A helical minibinder against a winged helix-turn-helix domain

The binder covered a helix and the adjoining loop of a winged helix-turn-helix domain-containing protein from Hyphomicrobiales. The helix offered small and branched hydrophobic side chains between an aspartate and an arginine, while the loop carried a tryptophan, a proline and charges of both signs. The structures and binding effects described here may be plausible, but all were predicted and none was measured.

Target sequence: MSNPRVAVDLPTNTVRIGEMSVQTTPTVAELIHCLAADAPQPVALDLLIARLAGWRKPMEAVTLRSHITAARKTIGPLGAEIVNIRAKGWYLKVPA

Starting binder, 82 residues: SDEEIRRNVKEFLKEFKDLSEVERELKKTGFSKKNPEIAKEFIRLLREFKRNPQVSSKQLRKLKDYIGMFMVYLHEYRKRNQ

Computed backbone of the complex, before any changes:
Amino acid sequence: MSNPRVAVDLPTNTVRIGEMSVQTTPTVAELIHCLAADAPQPVALDLLIARLAGWRKPMEAVTLRSHITAARKTIGPLGAEIVNIRAKGWYLKVPA
Amino acid sequence: SDEEIRRNVKEFLKEFKDLSEVERELKKTGFSKKNPEIAKEFIRLLREFKRNPQVSSKQLRKLKDYIGMFMVYLHEYRKRNQ
Repeated sequence: MSNPRVAVDLPTNTVRIGEMSVQTTPTVAELIHCLAADAPQPVALDLLIARLAGWRKPMEAVTLRSHITAARKTIGPLGAEIVNIRAKGWYLKVPA
Repeated sequence: SDEEIRRNVKEFLKEFKDLSEVERELKKTGFSKKNPEIAKEFIRLLREFKRNPQVSSKQLRKLKDYIGMFMVYLHEYRKRNQ
């Protein structure tokens, strides 16, 4: 059961958390969508790359981390966090 | 979509001679050591897919994830061994 406070509209790259929304880039929207689907379970680095990139040409870890930084900037104003659990990955934490 | 994932799994399988080669690459790259239960399930799901590509949506999603994860290990291995 998905968190009703979180919605990601991939065609418009729009992230909604509660009453607030923001439009972002396709990759950041997909990243947030992926984290929201598994939250609060962390998504590991390799799995996150697998979901965001095509299988023939994996994304570099440094590139993924820059997307995480961009995602944090995108959703921080909406009151959400992307939490890193060492050795486990990242999960989306939304306000109650 | 399921059909897009089926196509991608078929394309992935064409890159390897057989499942024995995939299994050897999983071991060589360190994937099997780090993810032993996933490696076993990956090979089992690939075998089932080769027998009949009309596997469930859940199995297709797992195959998509496992292929992508494996390719991260393969890419890193190739970088280290240049």

The binder's fourth helix ran across target residues D46, L47, I49 and R51 and on to W55, P58 and E60 in the loop. Its first helix met the target at W55 and R56. Each candidate was made from the best design so far and compared with it.

The first candidate combined N8H and G68L. Binder N8 had rested against target W55, and G68 had only grazed target A50. Computed binding went down sharply, and the complex could not be modelled reliably. Glycine lets a helix approach its partner closely, so leucine may have lacked room, but the two mutations were not separated.

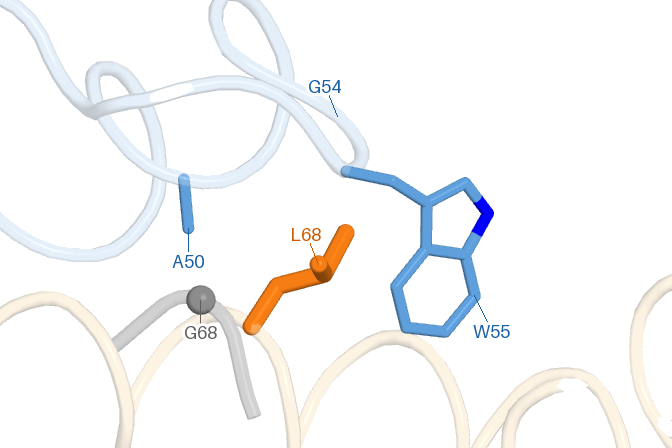
G68L is shown near target A50, G54 and W55, with the old side chain gray, the new one orange and target residues blue. Only one of the repeated predictions is pictured each time, with dashes for its possible hydrogen bonds; the text goes by what most predictions agree on, which may be fewer bonds.

D65E lengthened a binder aspartate that lay against target L47 and formed a salt bridge with R51. The mutation was expected to reduce affinity greatly, and no dependable binding arrangement emerged. Since the charge was unchanged, the extra methylene was the likely difficulty.

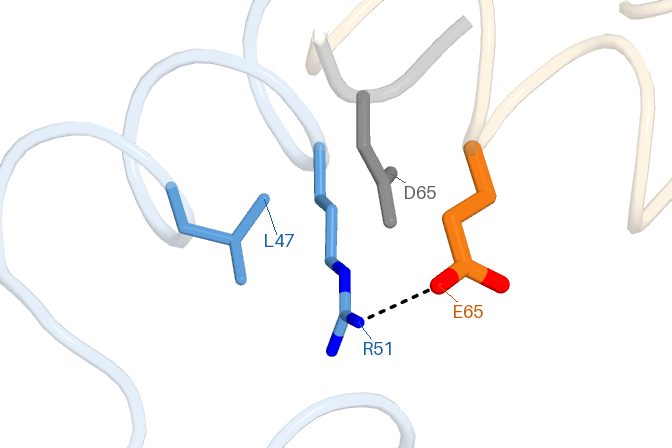
D65E is shown with target L47 and R51.

Next door, binder K64 had only brushed target A50 and R51. K64F was expected to hurt badly, leaving the binder's placement uncertain. Light contact evidently did not guarantee space for a rigid ring, although the loss of lysine's charge could also have mattered.

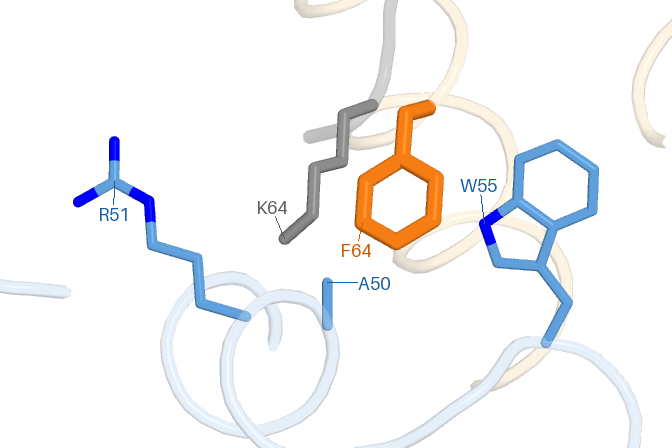
K64F is shown with target A50, R51 and W55.

In the binder's first helix, E11Q neutralized a glutamate at the fringe of target W55 and R56. Computed binding went down. The glutamine did settle against W55, but that probably failed to make up for losing a negative charge near R56.

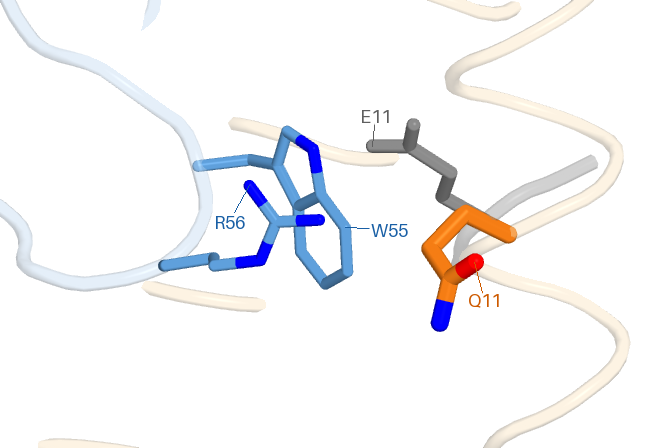
E11Q is shown beside target W55 and R56.

K17S and N35S came together, both in binder loops and neither at a residue in steady contact with the target. The pair was expected to enhance affinity, and this candidate became the best design so far. The serines made no lasting contact either, so the interface did not explain the gain, and neither mutation could be credited alone.

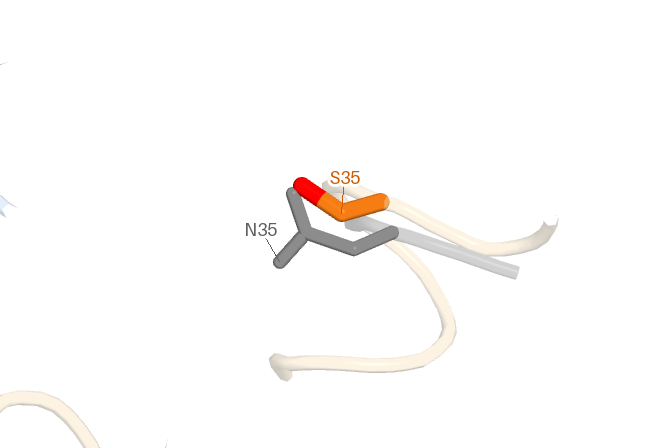
N35S is shown, with no target residue close enough to be drawn.

On this new background, D65Y replaced the aspartate that leaned on target L47 and R51 and paired with the arginine's charge. Computed binding fell steeply, and the candidate found no reliable position on the target. Tyrosine both removed the charge and added bulk, and either might have disrupted the fit.

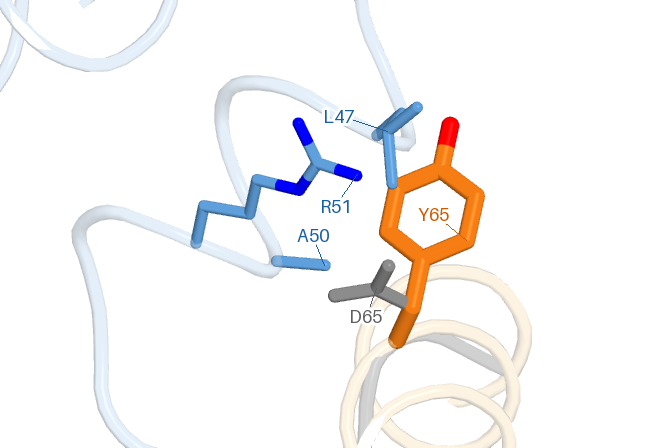
D65Y, laid onto the earlier design's pose, is shown with target L47, A50 and R51.

K64F was then tried with both serines present, the lysine still just skimming target A50 and R51. Again it was expected to hurt severely, with no trustworthy model of the complex. The loop mutations had apparently done nothing to accommodate a ring here.

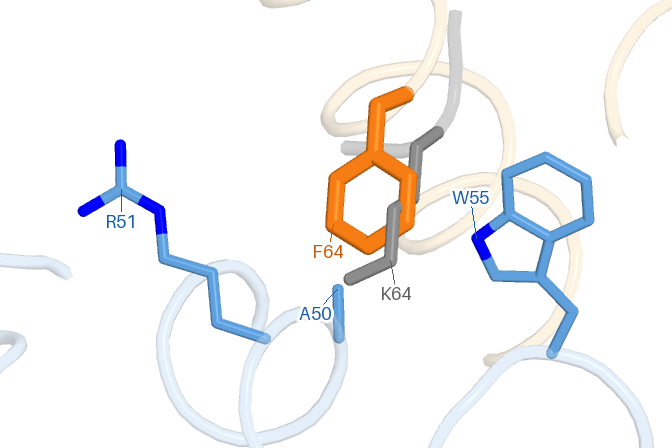
K64F is shown near target A50, R51 and W55.

Another candidate joined K64E to Y73E. Binder K64 sat at the edge of target A50 and R51, while Y73 lay against target D46. A large reduction in affinity was expected, and the binding arrangement became uncertain. A glutamate at 73 could have been repelled by D46, though the charge reversal at 64 might equally have been responsible.

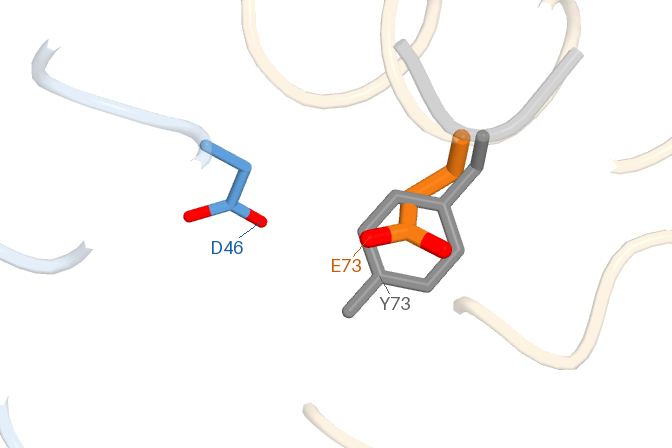
Y73E is shown beside target D46.

V72Y enlarged a binder valine that touched target I49. Computed binding went up, making this the best design so far. The tyrosine reached across L45, D46 and I49, probably covering surface that valine had left open. Binder Y73 also gained a hydrogen bond to D46, and K64 came against W55. The first helix gave up some contact, as F12 and E15 left W55 and E11 lost a salt bridge to R56 that it had in the preceding design.

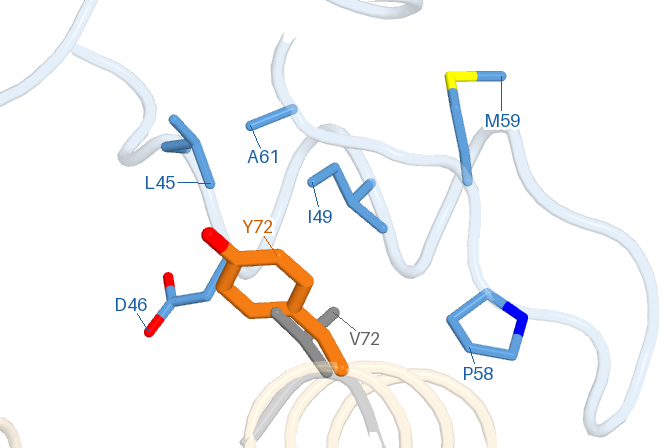
V72Y is shown among target L45, D46, I49, P58, M59 and A61.

With Y72 in place, D65E was revisited, the aspartate still touching target L47 and bridging to R51. The mutation was expected to reduce affinity substantially. This time the contacts could be examined: glutamate kept the salt bridge and the L47 contact but no longer nestled against R51, while binder M69 picked up A50. The close fit of the shorter side chain seemed to matter beyond its charge.

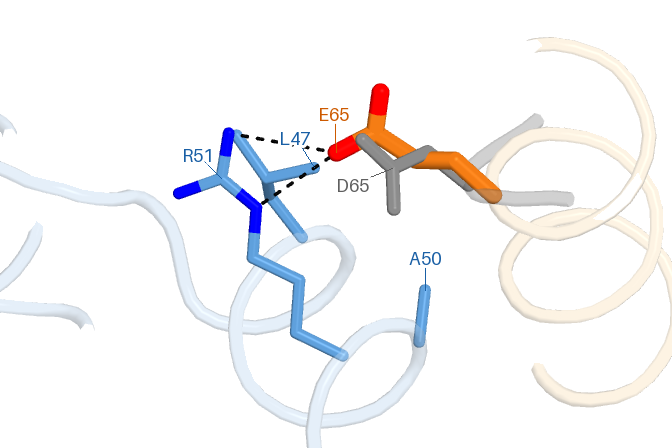
D65E is shown with target L47, A50 and R51.

E15Y exchanged a binder glutamate that lay along target R56 and formed a salt bridge with it. Computed binding stayed about level, and the mutation was not kept. Y15 turned to W55, as did binder F12 and M71, while N8 and K64 left it. Binder E11 took up a salt bridge to R56, which may have offset the one removed.

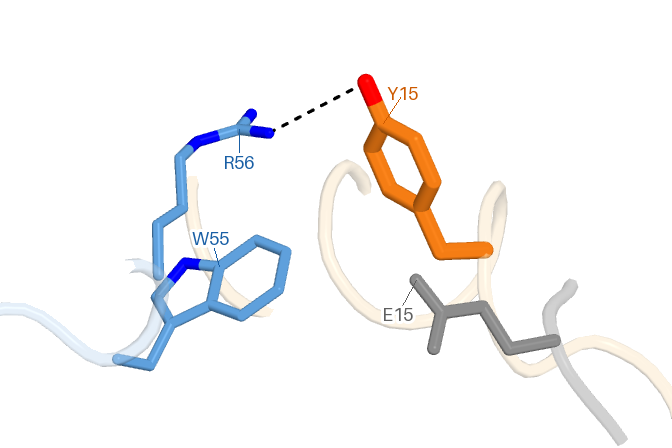
E15Y is shown beside target W55 and R56.

E11K was combined with D65S. Binder E11 had been in marginal contact with target R56, and D65 had held L47 and R51. Together they were expected to hurt greatly, and no reliable complex was obtained. Both removed an acid near a target arginine, and lysine may have added repulsion, but their shares of the loss were unknown.

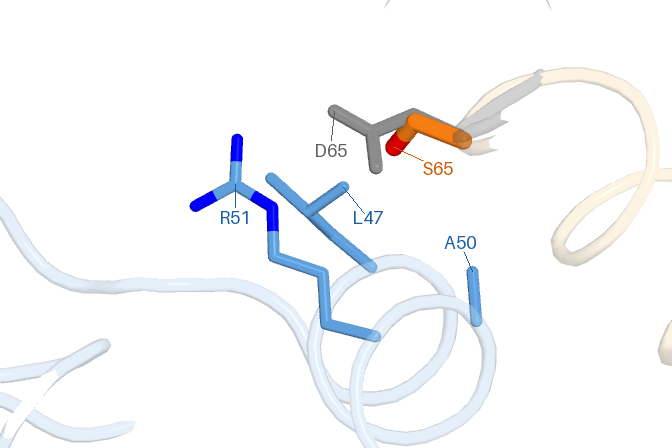
D65S, laid onto the earlier design's pose, is shown with target L47, A50 and R51.

Y73H altered the binder tyrosine that rested on target D46 and hydrogen-bonded to it. This was expected to help, and the candidate became the best design so far. Histidine preserved both interactions with a smaller ring. Binder E11 regained its salt bridge to R56, and F12 and E15 returned to W55, while N8 and K64 left W55 and H75 lost its hydrogen bond to E60. The smaller ring may have let the binder seat better overall, though these mixed shifts pointed to no single cause.

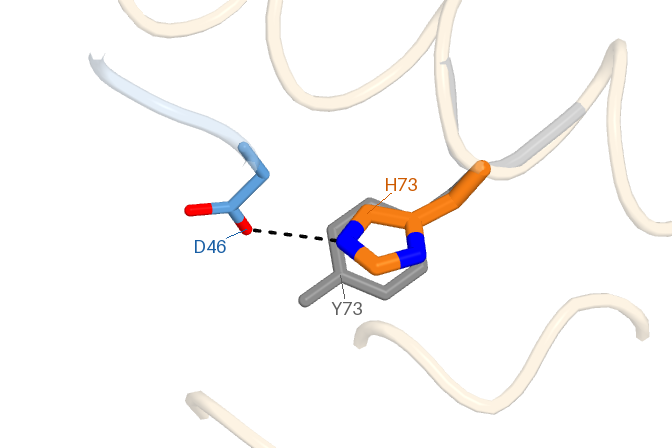
Y73H is shown beside target D46.

Y72I put a branched aliphatic side chain in place of the binder tyrosine spanning target L45, D46 and I49. Computed binding dropped markedly. Isoleucine touched D46, I49, A50 and P58 but missed L45, and binder H73 no longer lay against D46. Like the original valine, it was probably too short to cover the surface that tyrosine reached.

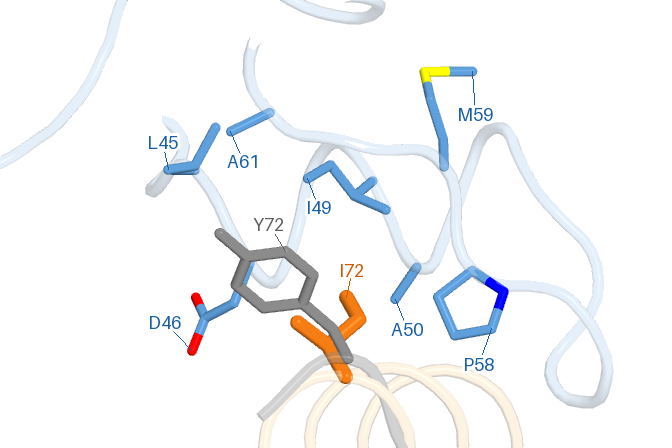
Y72I is shown among target L45, D46, I49, A50, P58, M59 and A61.

Binder M71 lay against target W55, and M71Q made it polar. Little change in affinity was expected, so methionine stayed. The glutamine moved to R56. Binder N8 regained W55 and H75 its hydrogen bond to E60, while F12 and E15 left W55 and E11 lost its salt bridge. These exchanges appeared to cancel.

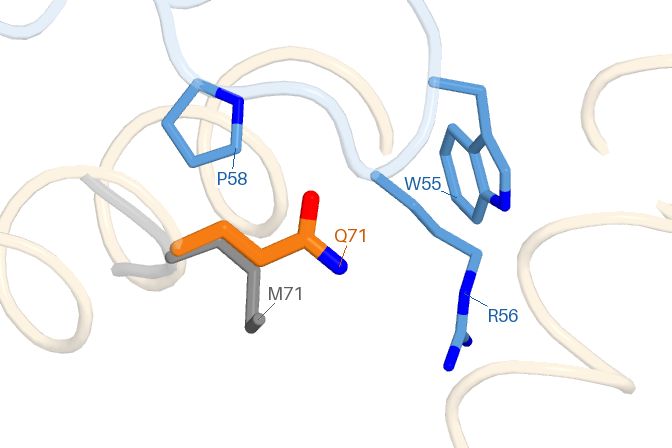
M71Q is shown with target W55, R56 and P58.

D65Y was tested on the design carrying Y72 and H73, where the aspartate retained its hold on target L47 and R51. Down went computed binding, by a wide margin. The tyrosine touched both residues but could form no salt bridge. Taken with the glutamate results, this suggested that the site needed negative charge and a short side chain together.

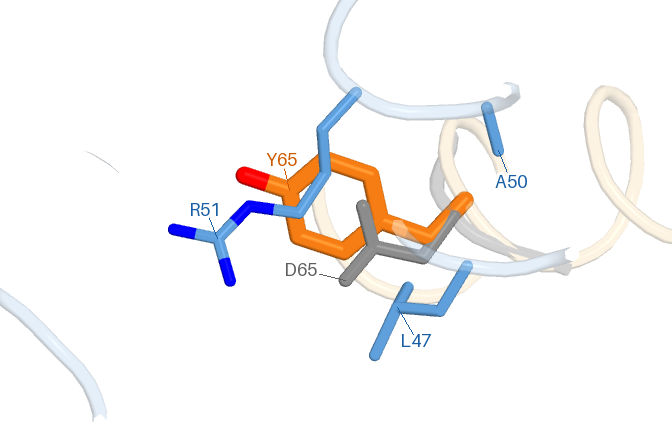
D65Y is shown with target L47, A50 and R51.

M69H replaced a binder methionine lying across target D46 and L47. It was expected to hurt considerably, and the binder could not be placed with any certainty. A stiff, polar ring was probably a poor substitute for a flexible hydrophobic chain against leucine.

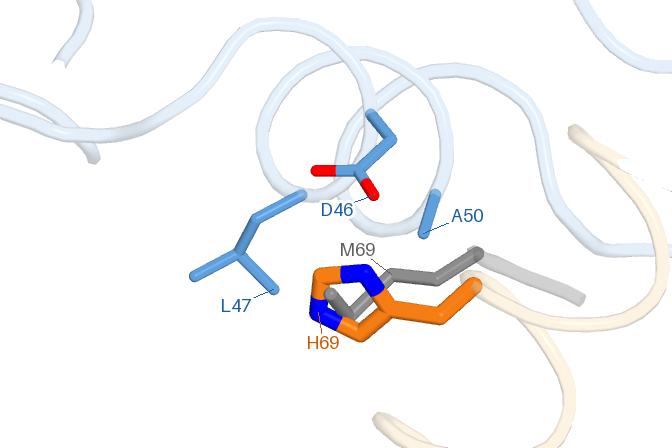
M69H is shown near target D46, L47 and A50.

E76R reversed the charge of a binder glutamate that sat close to the similarly charged target E60. Computed binding hardly moved, and the mutation was not adopted. The arginine found no steady partner, which suggested that the original repulsion had cost little, perhaps because water screened it.

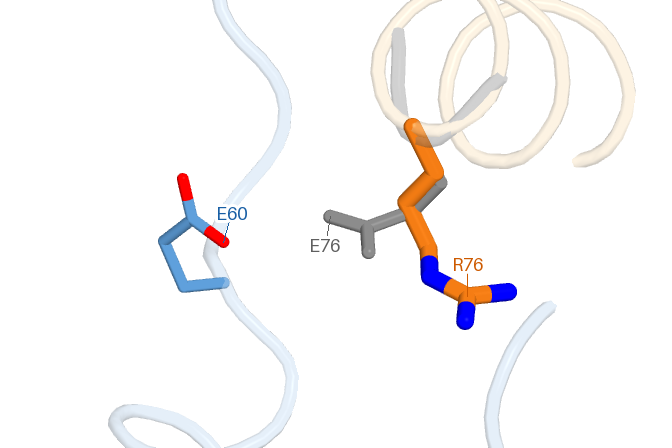
E76R is shown near target E60.

H75Y enlarged the binder ring resting on target P58. It was expected neither to help nor to hurt appreciably, and histidine was retained. The tyrosine kept the P58 contact and hydrogen-bonded to the backbone of R56, while binder E76 was no longer close to E60. The contacts did not explain why these changes brought no gain.

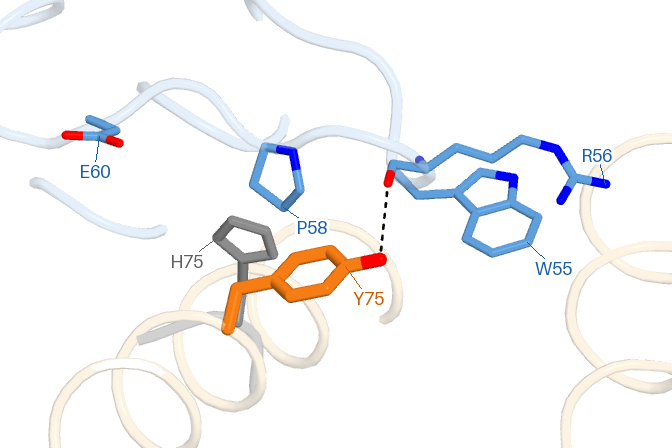
H75Y is shown with target W55, R56, P58 and E60.

The best design overall carried K17S, N35S, V72Y and Y73H. Its computed binding was far stronger than that of the starting binder, and its interface was predicted with confidence.

Final binder: SDEEIRRNVKEFLKEFSDLSEVERELKKTGFSKKSPEIAKEFIRLLREFKRNPQVSSKQLRKLKDYIGMFMYHLHEYRKRNQ

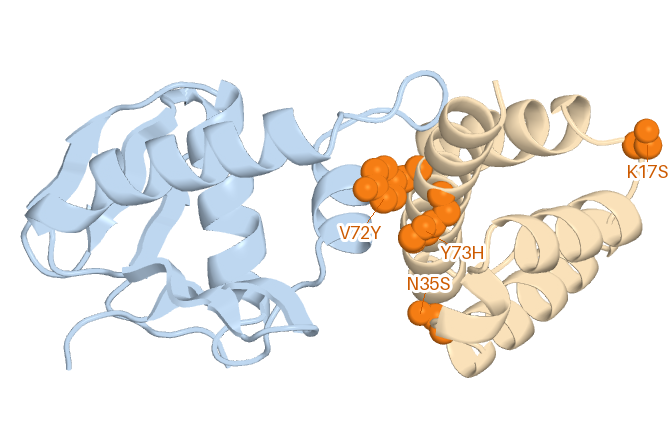
The whole final complex is shown with the target pale blue, the binder pale orange and the side chains that differ from the start as orange spheres.

Against this target, the predictions favored a close fit between the binder's fourth helix and the target's helix. Binder position 65 needed aspartate against target L47 and R51, and position 69 did much better with methionine than histidine over D46 and L47. Position 72 favored a large aromatic side chain reaching L45, D46 and I49, and position 73 a compact hydrogen-bonding ring beside D46.

The target's loop was more forgiving. In the final model, binder F12, E15, I67 and M71 surrounded W55, E11 and E15 paired with R56, H75 covered P58, and K79 paired with E60. The substitutions tried at 15, 71, 75 and 76 made little difference, while position 11 favored keeping its acid. The predictions argued against lengthening or neutralizing D65, putting phenylalanine at 64 or shrinking Y72. Bulk at 68 and an acid at 64 or 73 were also suspect, although those were tested only in pairs.